Student: The target is 4-oxalocrotonate tautomerase: MPYLQFDTDFEILDAAAAGFERAVAELYAEQMDADTSYTAVAIRDDLSIHLGRAEDERTVVLKADIRRGRTDERKRNLALAIMDLVAASFNVPAENQKVVFTEHDGNQMMGSDRVGEDWSETE

The starting minibinder is: MTVKEILKLLIKMVAEDLEDEEYRQEFKEGVQEVNPKATDEDLEQLLDAMAGAKKNGFSDEKILKYHKYRVEPLLGQPTDIIELYKEVNQ

Modelled complex:
Amino acid sequence: MPYLQFDTDFEILDAAAAGFERAVAELYAEQMDADTSYTAVAIRDDLSIHLGRAEDERTVVLKADIRRGRTDERKRNLALAIMDLVAASFNVPAENQKVVFTEHDGNQMMGSDRVGEDWSETE
Amino acid sequence: MTVKEILKLLIKMVAEDLEDEEYRQEFKEGVQEVNPKATDEDLEQLLDAMAGAKKNGFSDEKILKYHKYRVEPLLGQPTDIIELYKEVNQ
Repeated sequence: MPYLQFDTDFEILDAAAAGFERAVAELYAEQMDADTSYTAVAIRDDLSIHLGRAEDERTVVLKADIRRGRTDERKRNLALAIMDLVAASFNVPAENQKVVFTEHDGNQMMGSDRVGEDWSETE
Repeated sequence: MTVKEILKLLIKMVAEDLEDEEYRQEFKEGVQEVNPKATDEDLEQLLDAMAGAKKNGFSDEKILKYHKYRVEPLLGQPTDIIELYKEVNQ
């Protein structure tokens, strides 16, 4: 049930955006042991963003809203994998990226067909 | 060209030279034979992005893995490009 929002300070063309969104959803499923069908990926490009260490270079910020239950290790591994994918896709080095997780009680994240629960290894 | 032959060419381009104009032309013609809706512009943008990743030091496998979902719409079908990469390089 994740919502993964990428904020960028550069333009991403439609074809590149679609491919990247799909690649993120597949990477999330792999790293977080999840179903791609419940993963939402959004891009807000061409924003005004300041990240001090990036100076005038390109920047990407990921805001990741996820269900509670994954370990800090899984979250760290996901963040590193996504930063690697961003670097390969858009030439934005990892030092110019930031990932912020916000965990929600599972029942605060919903689709039309279910209300979520906290994640567990047996899911 | 078959889809498998197109993917083998792309793997070869990643290994050898993503900016070679003869390879690029062969790749684009192969893809457009399979999917006439694929434009020169979209194909060149894909190859430029992959070339950029190569110049930035990404491994061939990561380049193929991370760009797989840009390749699939251009071919109009899912691909086994990572499995094929491993087969070619065993």

Tutor: Every structure and outcome here comes from prediction rather than measurement.

Student: Does binding get better or worse with the binder mutation Y66T?

Tutor: Most likely neither, by prediction, so the starting design remains our template. Y66, in binder helix 4, hydrogen-bonds to the target's D84 and rests against D84, L85 and A88. Threonine touches target L85, A88 and S89 instead. Elsewhere, binder F58 loses target D84, while binder A53 gains a backbone hydrogen bond to target N91, so gains may offset losses.

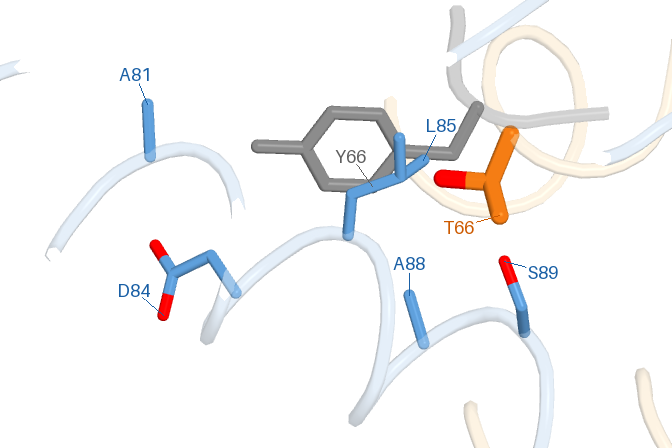
Y66T is shown with the old side chain gray, the new one orange, and target residues A81, D84, L85, A88 and S89 blue. These views use one predicted model apiece and draw its polar contacts as dashes; the text follows the consensus of the predictions, so the two can differ.

Student: Give me a call on E41A: keep, cut, or indifferent?

Tutor: Indifferent; predicted binding is flat. Neither glutamate nor alanine at this helix 3 position makes lasting contact with the target, which probably explains why removing the charge matters so little.

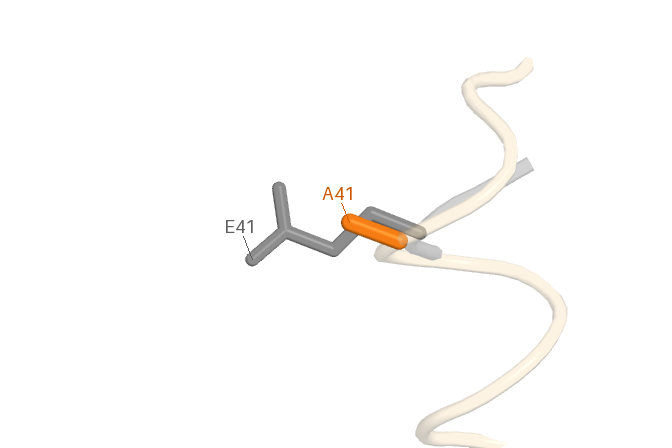
E41A is shown, with no target residue near enough to draw.

Student: With A49G, would the binder hold the target more firmly?

Tutor: No, less firmly, the prediction says. A49 in helix 3 only grazes the target's A88, yet the mutant has no reliable placement. That contact explains little; glycine's flexibility may destabilize the helix.

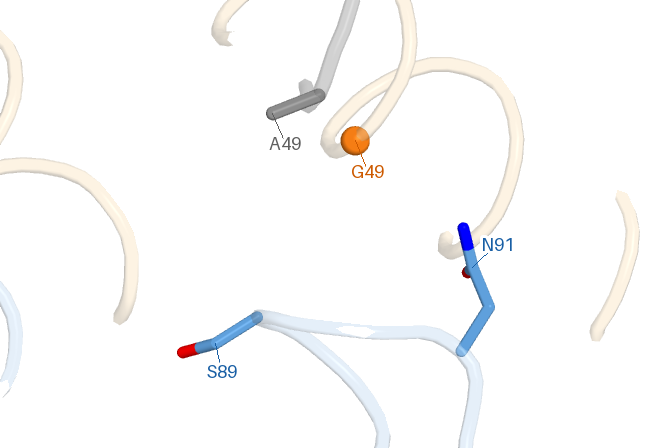
A49G is shown near target S89 and N91.

Student: Is binding better or worse with F58R?

Tutor: Worse, by prediction. F58 sits in a binder loop and lies against the target's D84, A87 and A88. Arginine could in principle pair with D84, but no dependable bound structure emerges. The alanines probably prefer a nonpolar ring.

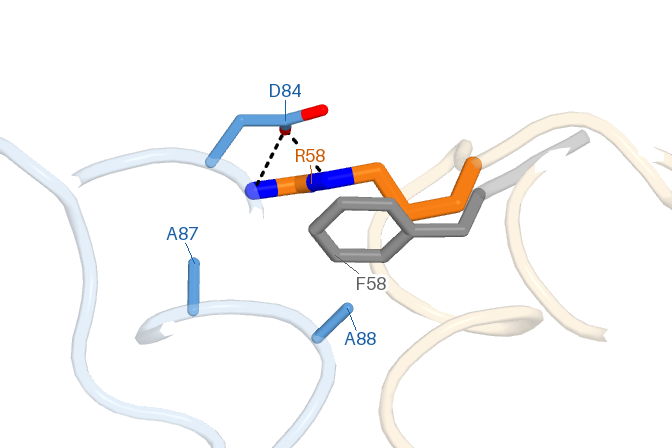
F58R is shown beside target D84, A87 and A88.

Student: Keep, cut, or indifferent on F58M?

Tutor: Cut; computed binding worsens. Methionine preserves the nonpolar character, but the binder's position becomes uncertain. A flexible chain may cover the patch around target A87 and A88 less well than a flat ring.

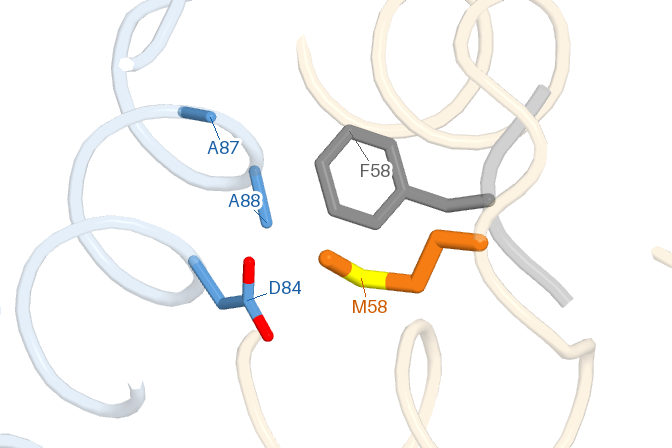
F58M is shown with target D84, A87 and A88.

Student: Would A53Y give a firmer hold?

Tutor: No, a far weaker one is predicted. A53 in helix 3 nestles against the target's A88. The mutant cannot be placed with confidence, and a plausible reason is that tyrosine is too bulky for so close an approach.

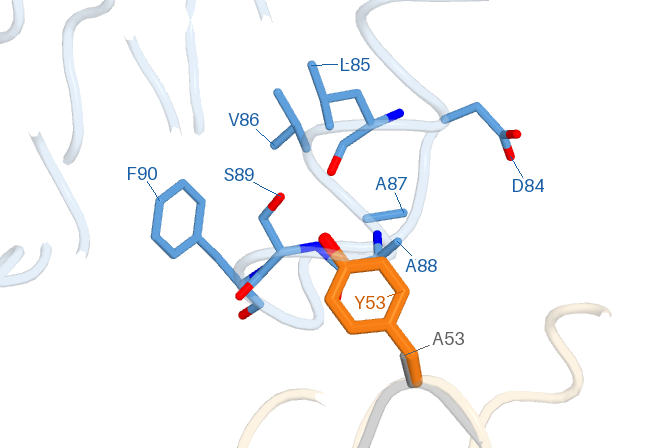
The A53Y mutant is laid onto the template's pose, beside target residues D84 through F90.

Student: Does binding get worse or better with F58L?

Tutor: Far worse, according to the prediction. With leucine replacing the ring that meets target D84, A87 and A88, no clear binding arrangement remains. Its branched shape may fit poorly, though the contacts don't explain the size of the drop.

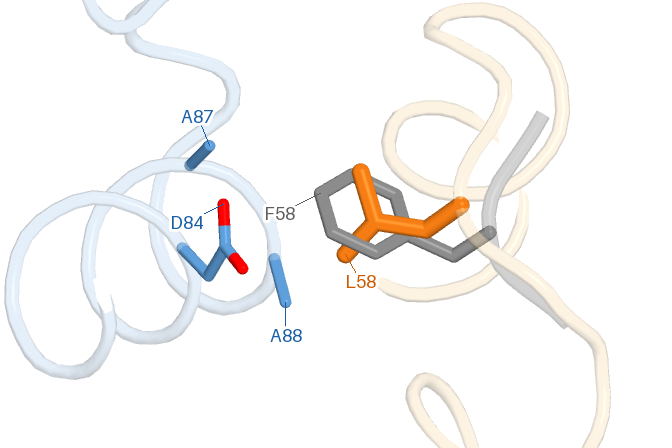
F58L is shown next to target D84, A87 and A88.

Student: What is your call on Y69R?

Tutor: Cut; modelled binding worsens. Y69 in helix 4 lies along a target helix, over G19, R22, A23 and E26. The mutant's placement is unreliable. Arginine might suit target E26, but it gives up the ring and could repel target R22.

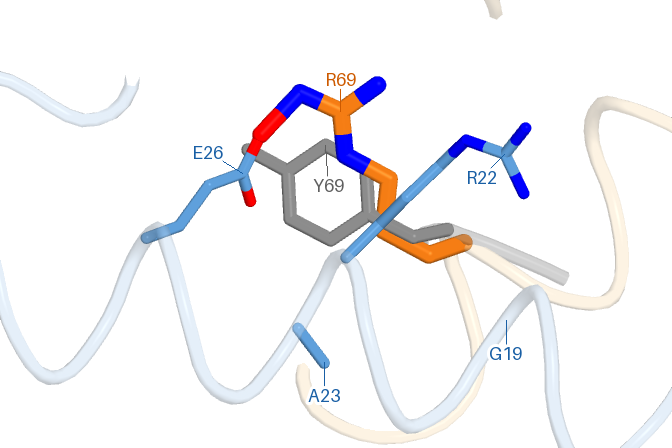
Y69R is shown with target G19, R22, A23 and E26.

Student: Would the binder grip more firmly with K62L?

Tutor: No, the expected grip is about as firm as before. K62 in helix 4 forms a salt bridge with the target's D84. Leucine makes no steady contact, and binder Y66 also loses its hydrogen bond to D84. These polar links seem dispensable, but with no gain the template keeps lysine.

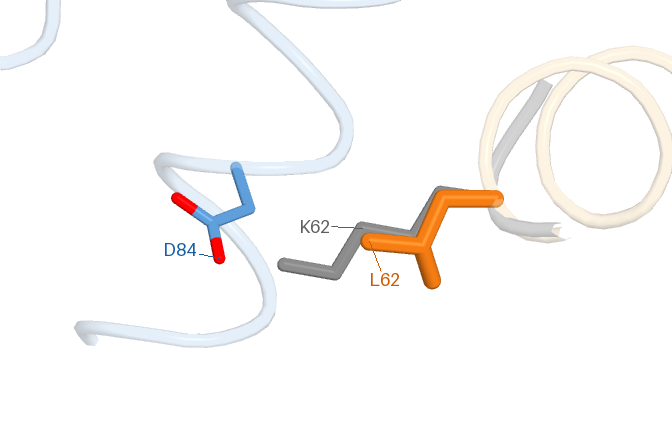
K62L is shown near target D84.

Student: Better or worse with F58K?

Tutor: Worse is the prediction. Lysine offers a charge complementary to target D84, yet yields no trustworthy complex. As with the other replacements here, losing the ring's fit against target A87 and A88 is a likely cause.

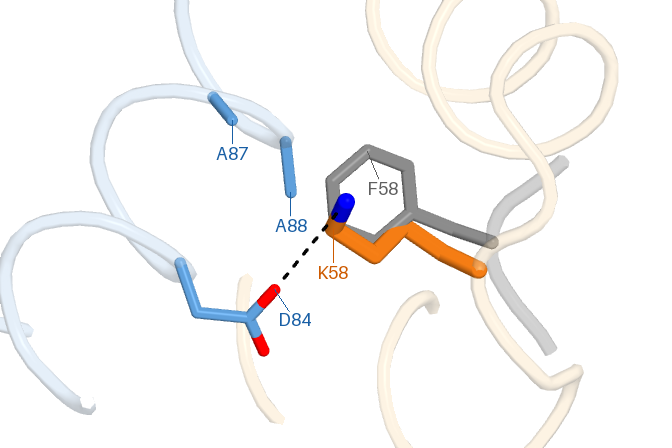
F58K is shown alongside target D84, A87 and A88.

Student: And Y69Q: keep, cut, or indifferent?

Tutor: Cut; predicted binding weakens. Glutamine can form hydrogen bonds, but it lacks the broad face that tyrosine lays over the target's small G19 and A23. That may be why the mutant has no well-defined position.

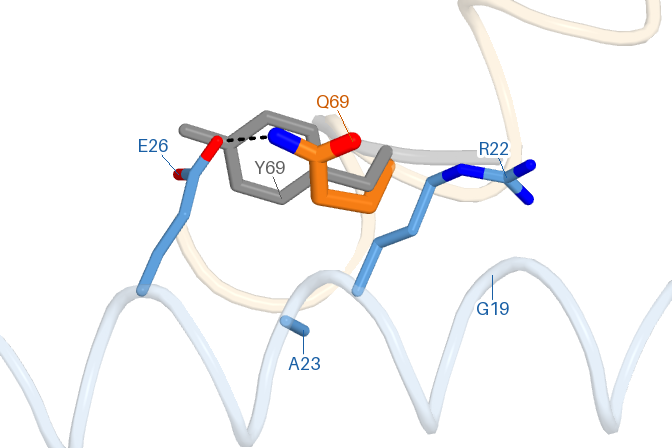
Y69Q is shown beside target G19, R22, A23 and E26.

Student: Would Y69L hold on more firmly?

Tutor: No, less firmly in the prediction, again without a convincing bound structure. Being nonpolar is apparently not enough to replace tyrosine along this target helix, which suggests that the ring's shape or reach matters.

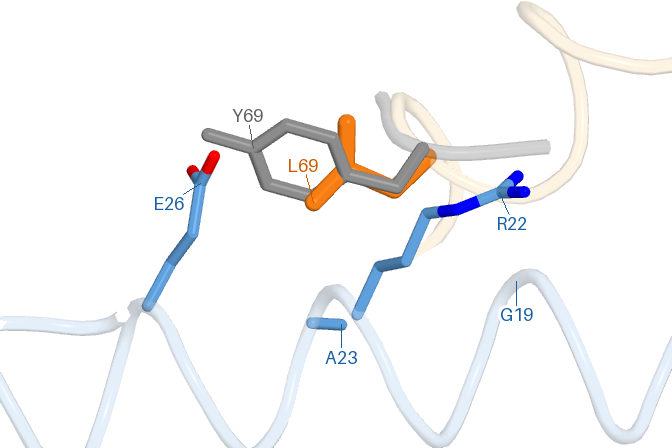
Y69L is shown near target G19, R22, A23 and E26.

Student: Does binding get better or worse with A49M?

Tutor: Worse, as computed. Alanine only brushes the target's A88, and with methionine the binder's placement is in doubt. The longer chain may crowd its surroundings. Since glycine also loses, the position seems to favor a small residue that supports a helix.

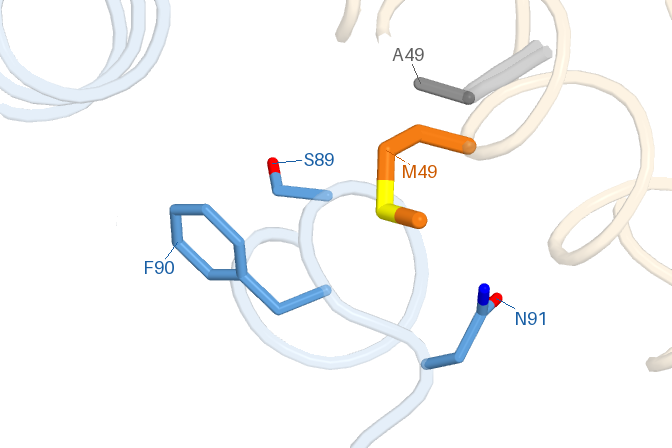
A49M is shown with target S89, F90 and N91.

Student: Give me a call on P73E.

Tutor: Keep; predicted binding improves greatly, and this mutant becomes the template. P73 in helix 4 has no stable contact with the target, whereas glutamate touches target A18 and forms a salt bridge with target R22. Binder Y69 also gains a hydrogen bond to target E26, and binder L74 settles against target A15.

The negative charge suits the arginine, and removing proline, which cannot donate a backbone hydrogen bond, may also make the helix more regular. This mutant cannot separate those effects.

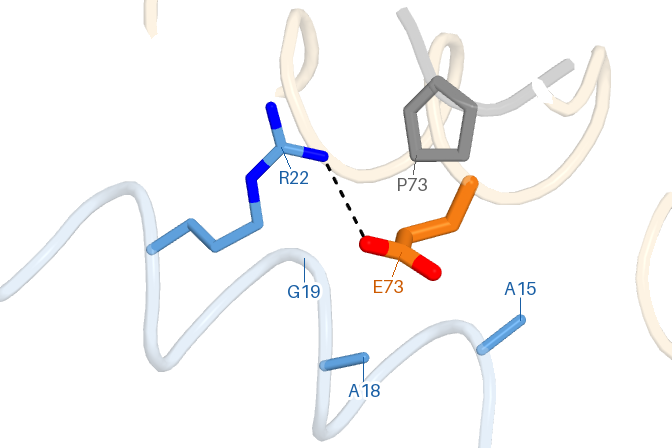
P73E is shown with target A15, A18, G19 and R22.

Student: Would adding R70L make the hold firmer?

Tutor: Yes, firmer by prediction, so it joins P73E in the template. R70 in helix 4 leans on the target's A16, while leucine meets both A15 and A16. A shorter, uncharged side chain probably suits these alanines better. The gain comes even though the new links from binder Y69 to target E26 and from binder L74 to target A15 drop away.

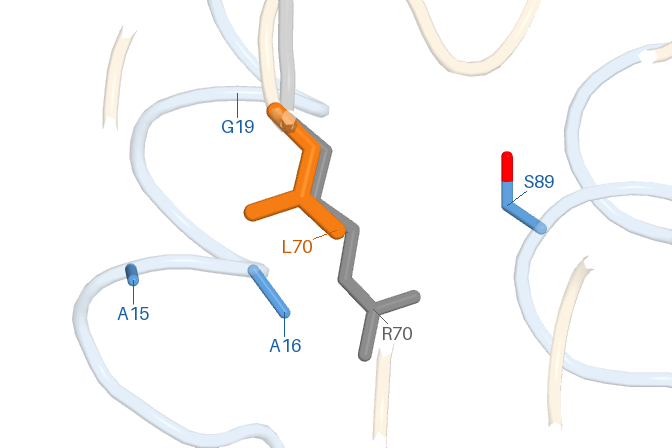
R70L is shown beside target A15, A16, G19 and S89.

Student: Is N56D better or worse for binding?

Tutor: Most likely neither, as modelled, and the template is unchanged. N56 in helix 3 hydrogen-bonds to the target's N91 in the starting design, but only skims it in the current template. Aspartate does the same, so little seems to be at stake.

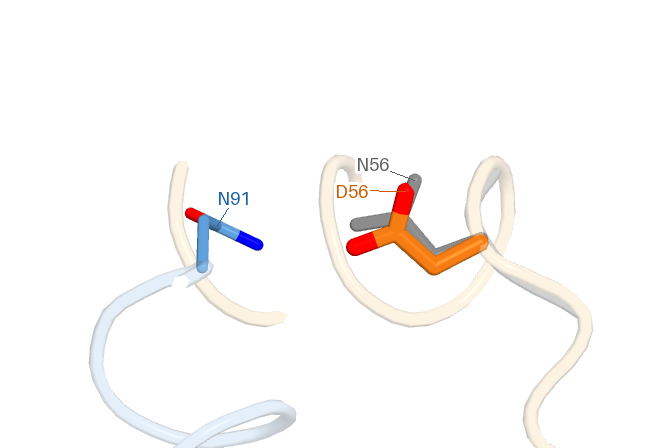
N56D is shown near target N91.

Student: Keep, cut, or indifferent on L70T?

Tutor: Keep; computed binding improves, and threonine enters the template. It contacts the target's A15 and A16 just as leucine does, so the differences lie elsewhere. Binder D42 and Q45 gain hydrogen bonds to the target backbone at A15 and L13 respectively. Binder Y69 regains its hydrogen bond to target E26, while binder E41 loses a contact with target L13. The smaller side chain may let helix 3 settle closer.

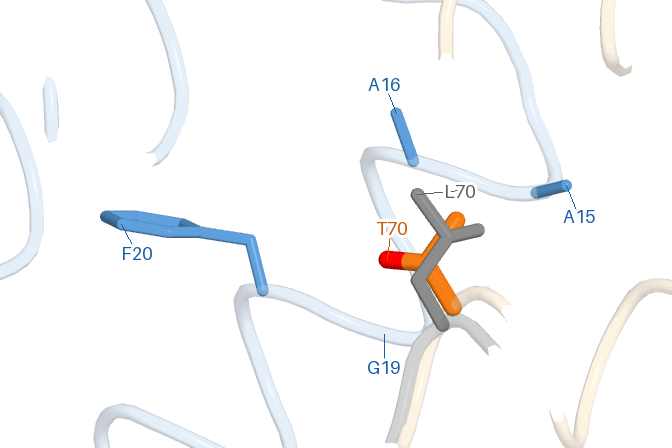
L70T is shown with target A15, A16, G19 and F20.

Student: Which design is best overall?

Tutor: The latest template, which differs from the start by P73E and R70T. It is predicted to bind far better, and its interface is modelled with confidence.

Its sequence is: MTVKEILKLLIKMVAEDLEDEEYRQEFKEGVQEVNPKATDEDLEQLLDAMAGAKKNGFSDEKILKYHKYTVEELLGQPTDIIELYKEVNQ

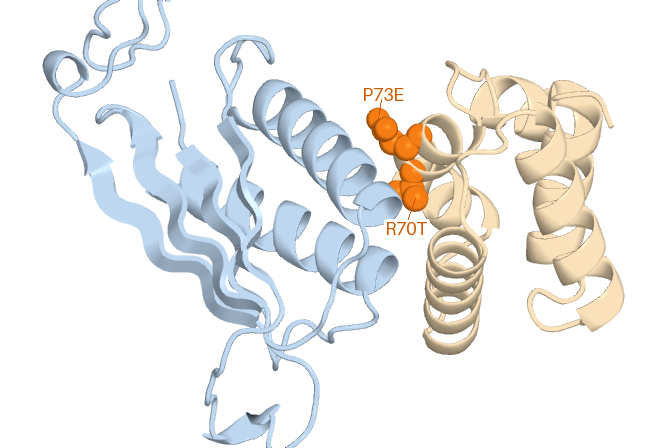
The whole final complex is shown with the target pale blue, the binder pale orange, and the changed side chains T70 and E73 as orange spheres.

Student: So what does this target want from a binder?

Tutor: The predictions favor aromatic rings laid over the small residues of its helices. Binder F58 covers the patch at target D84, A87 and A88, and binder Y69 covers target G19, R22, A23 and E26. Every replacement tried at either position fares worse, although none is another aromatic.

They also favor compact side chains nearby: alanine at binder positions 49 and 53, close to target A88, and threonine over leucine over arginine at position 70, facing target A15 and A16. At binder position 73 they strongly prefer glutamate to proline, where it joins binder E72 in pairing with target R22. Binder positions 41, 56, 62 and 66 each tolerate the one mutation tried, so a visible contact is not always an essential one.

The changes to avoid, on these predictions, are removing the binder's ring at 58 or 69, adding bulk at 49 or 53, and placing helix-disrupting residues such as glycine at 49 or proline at 73.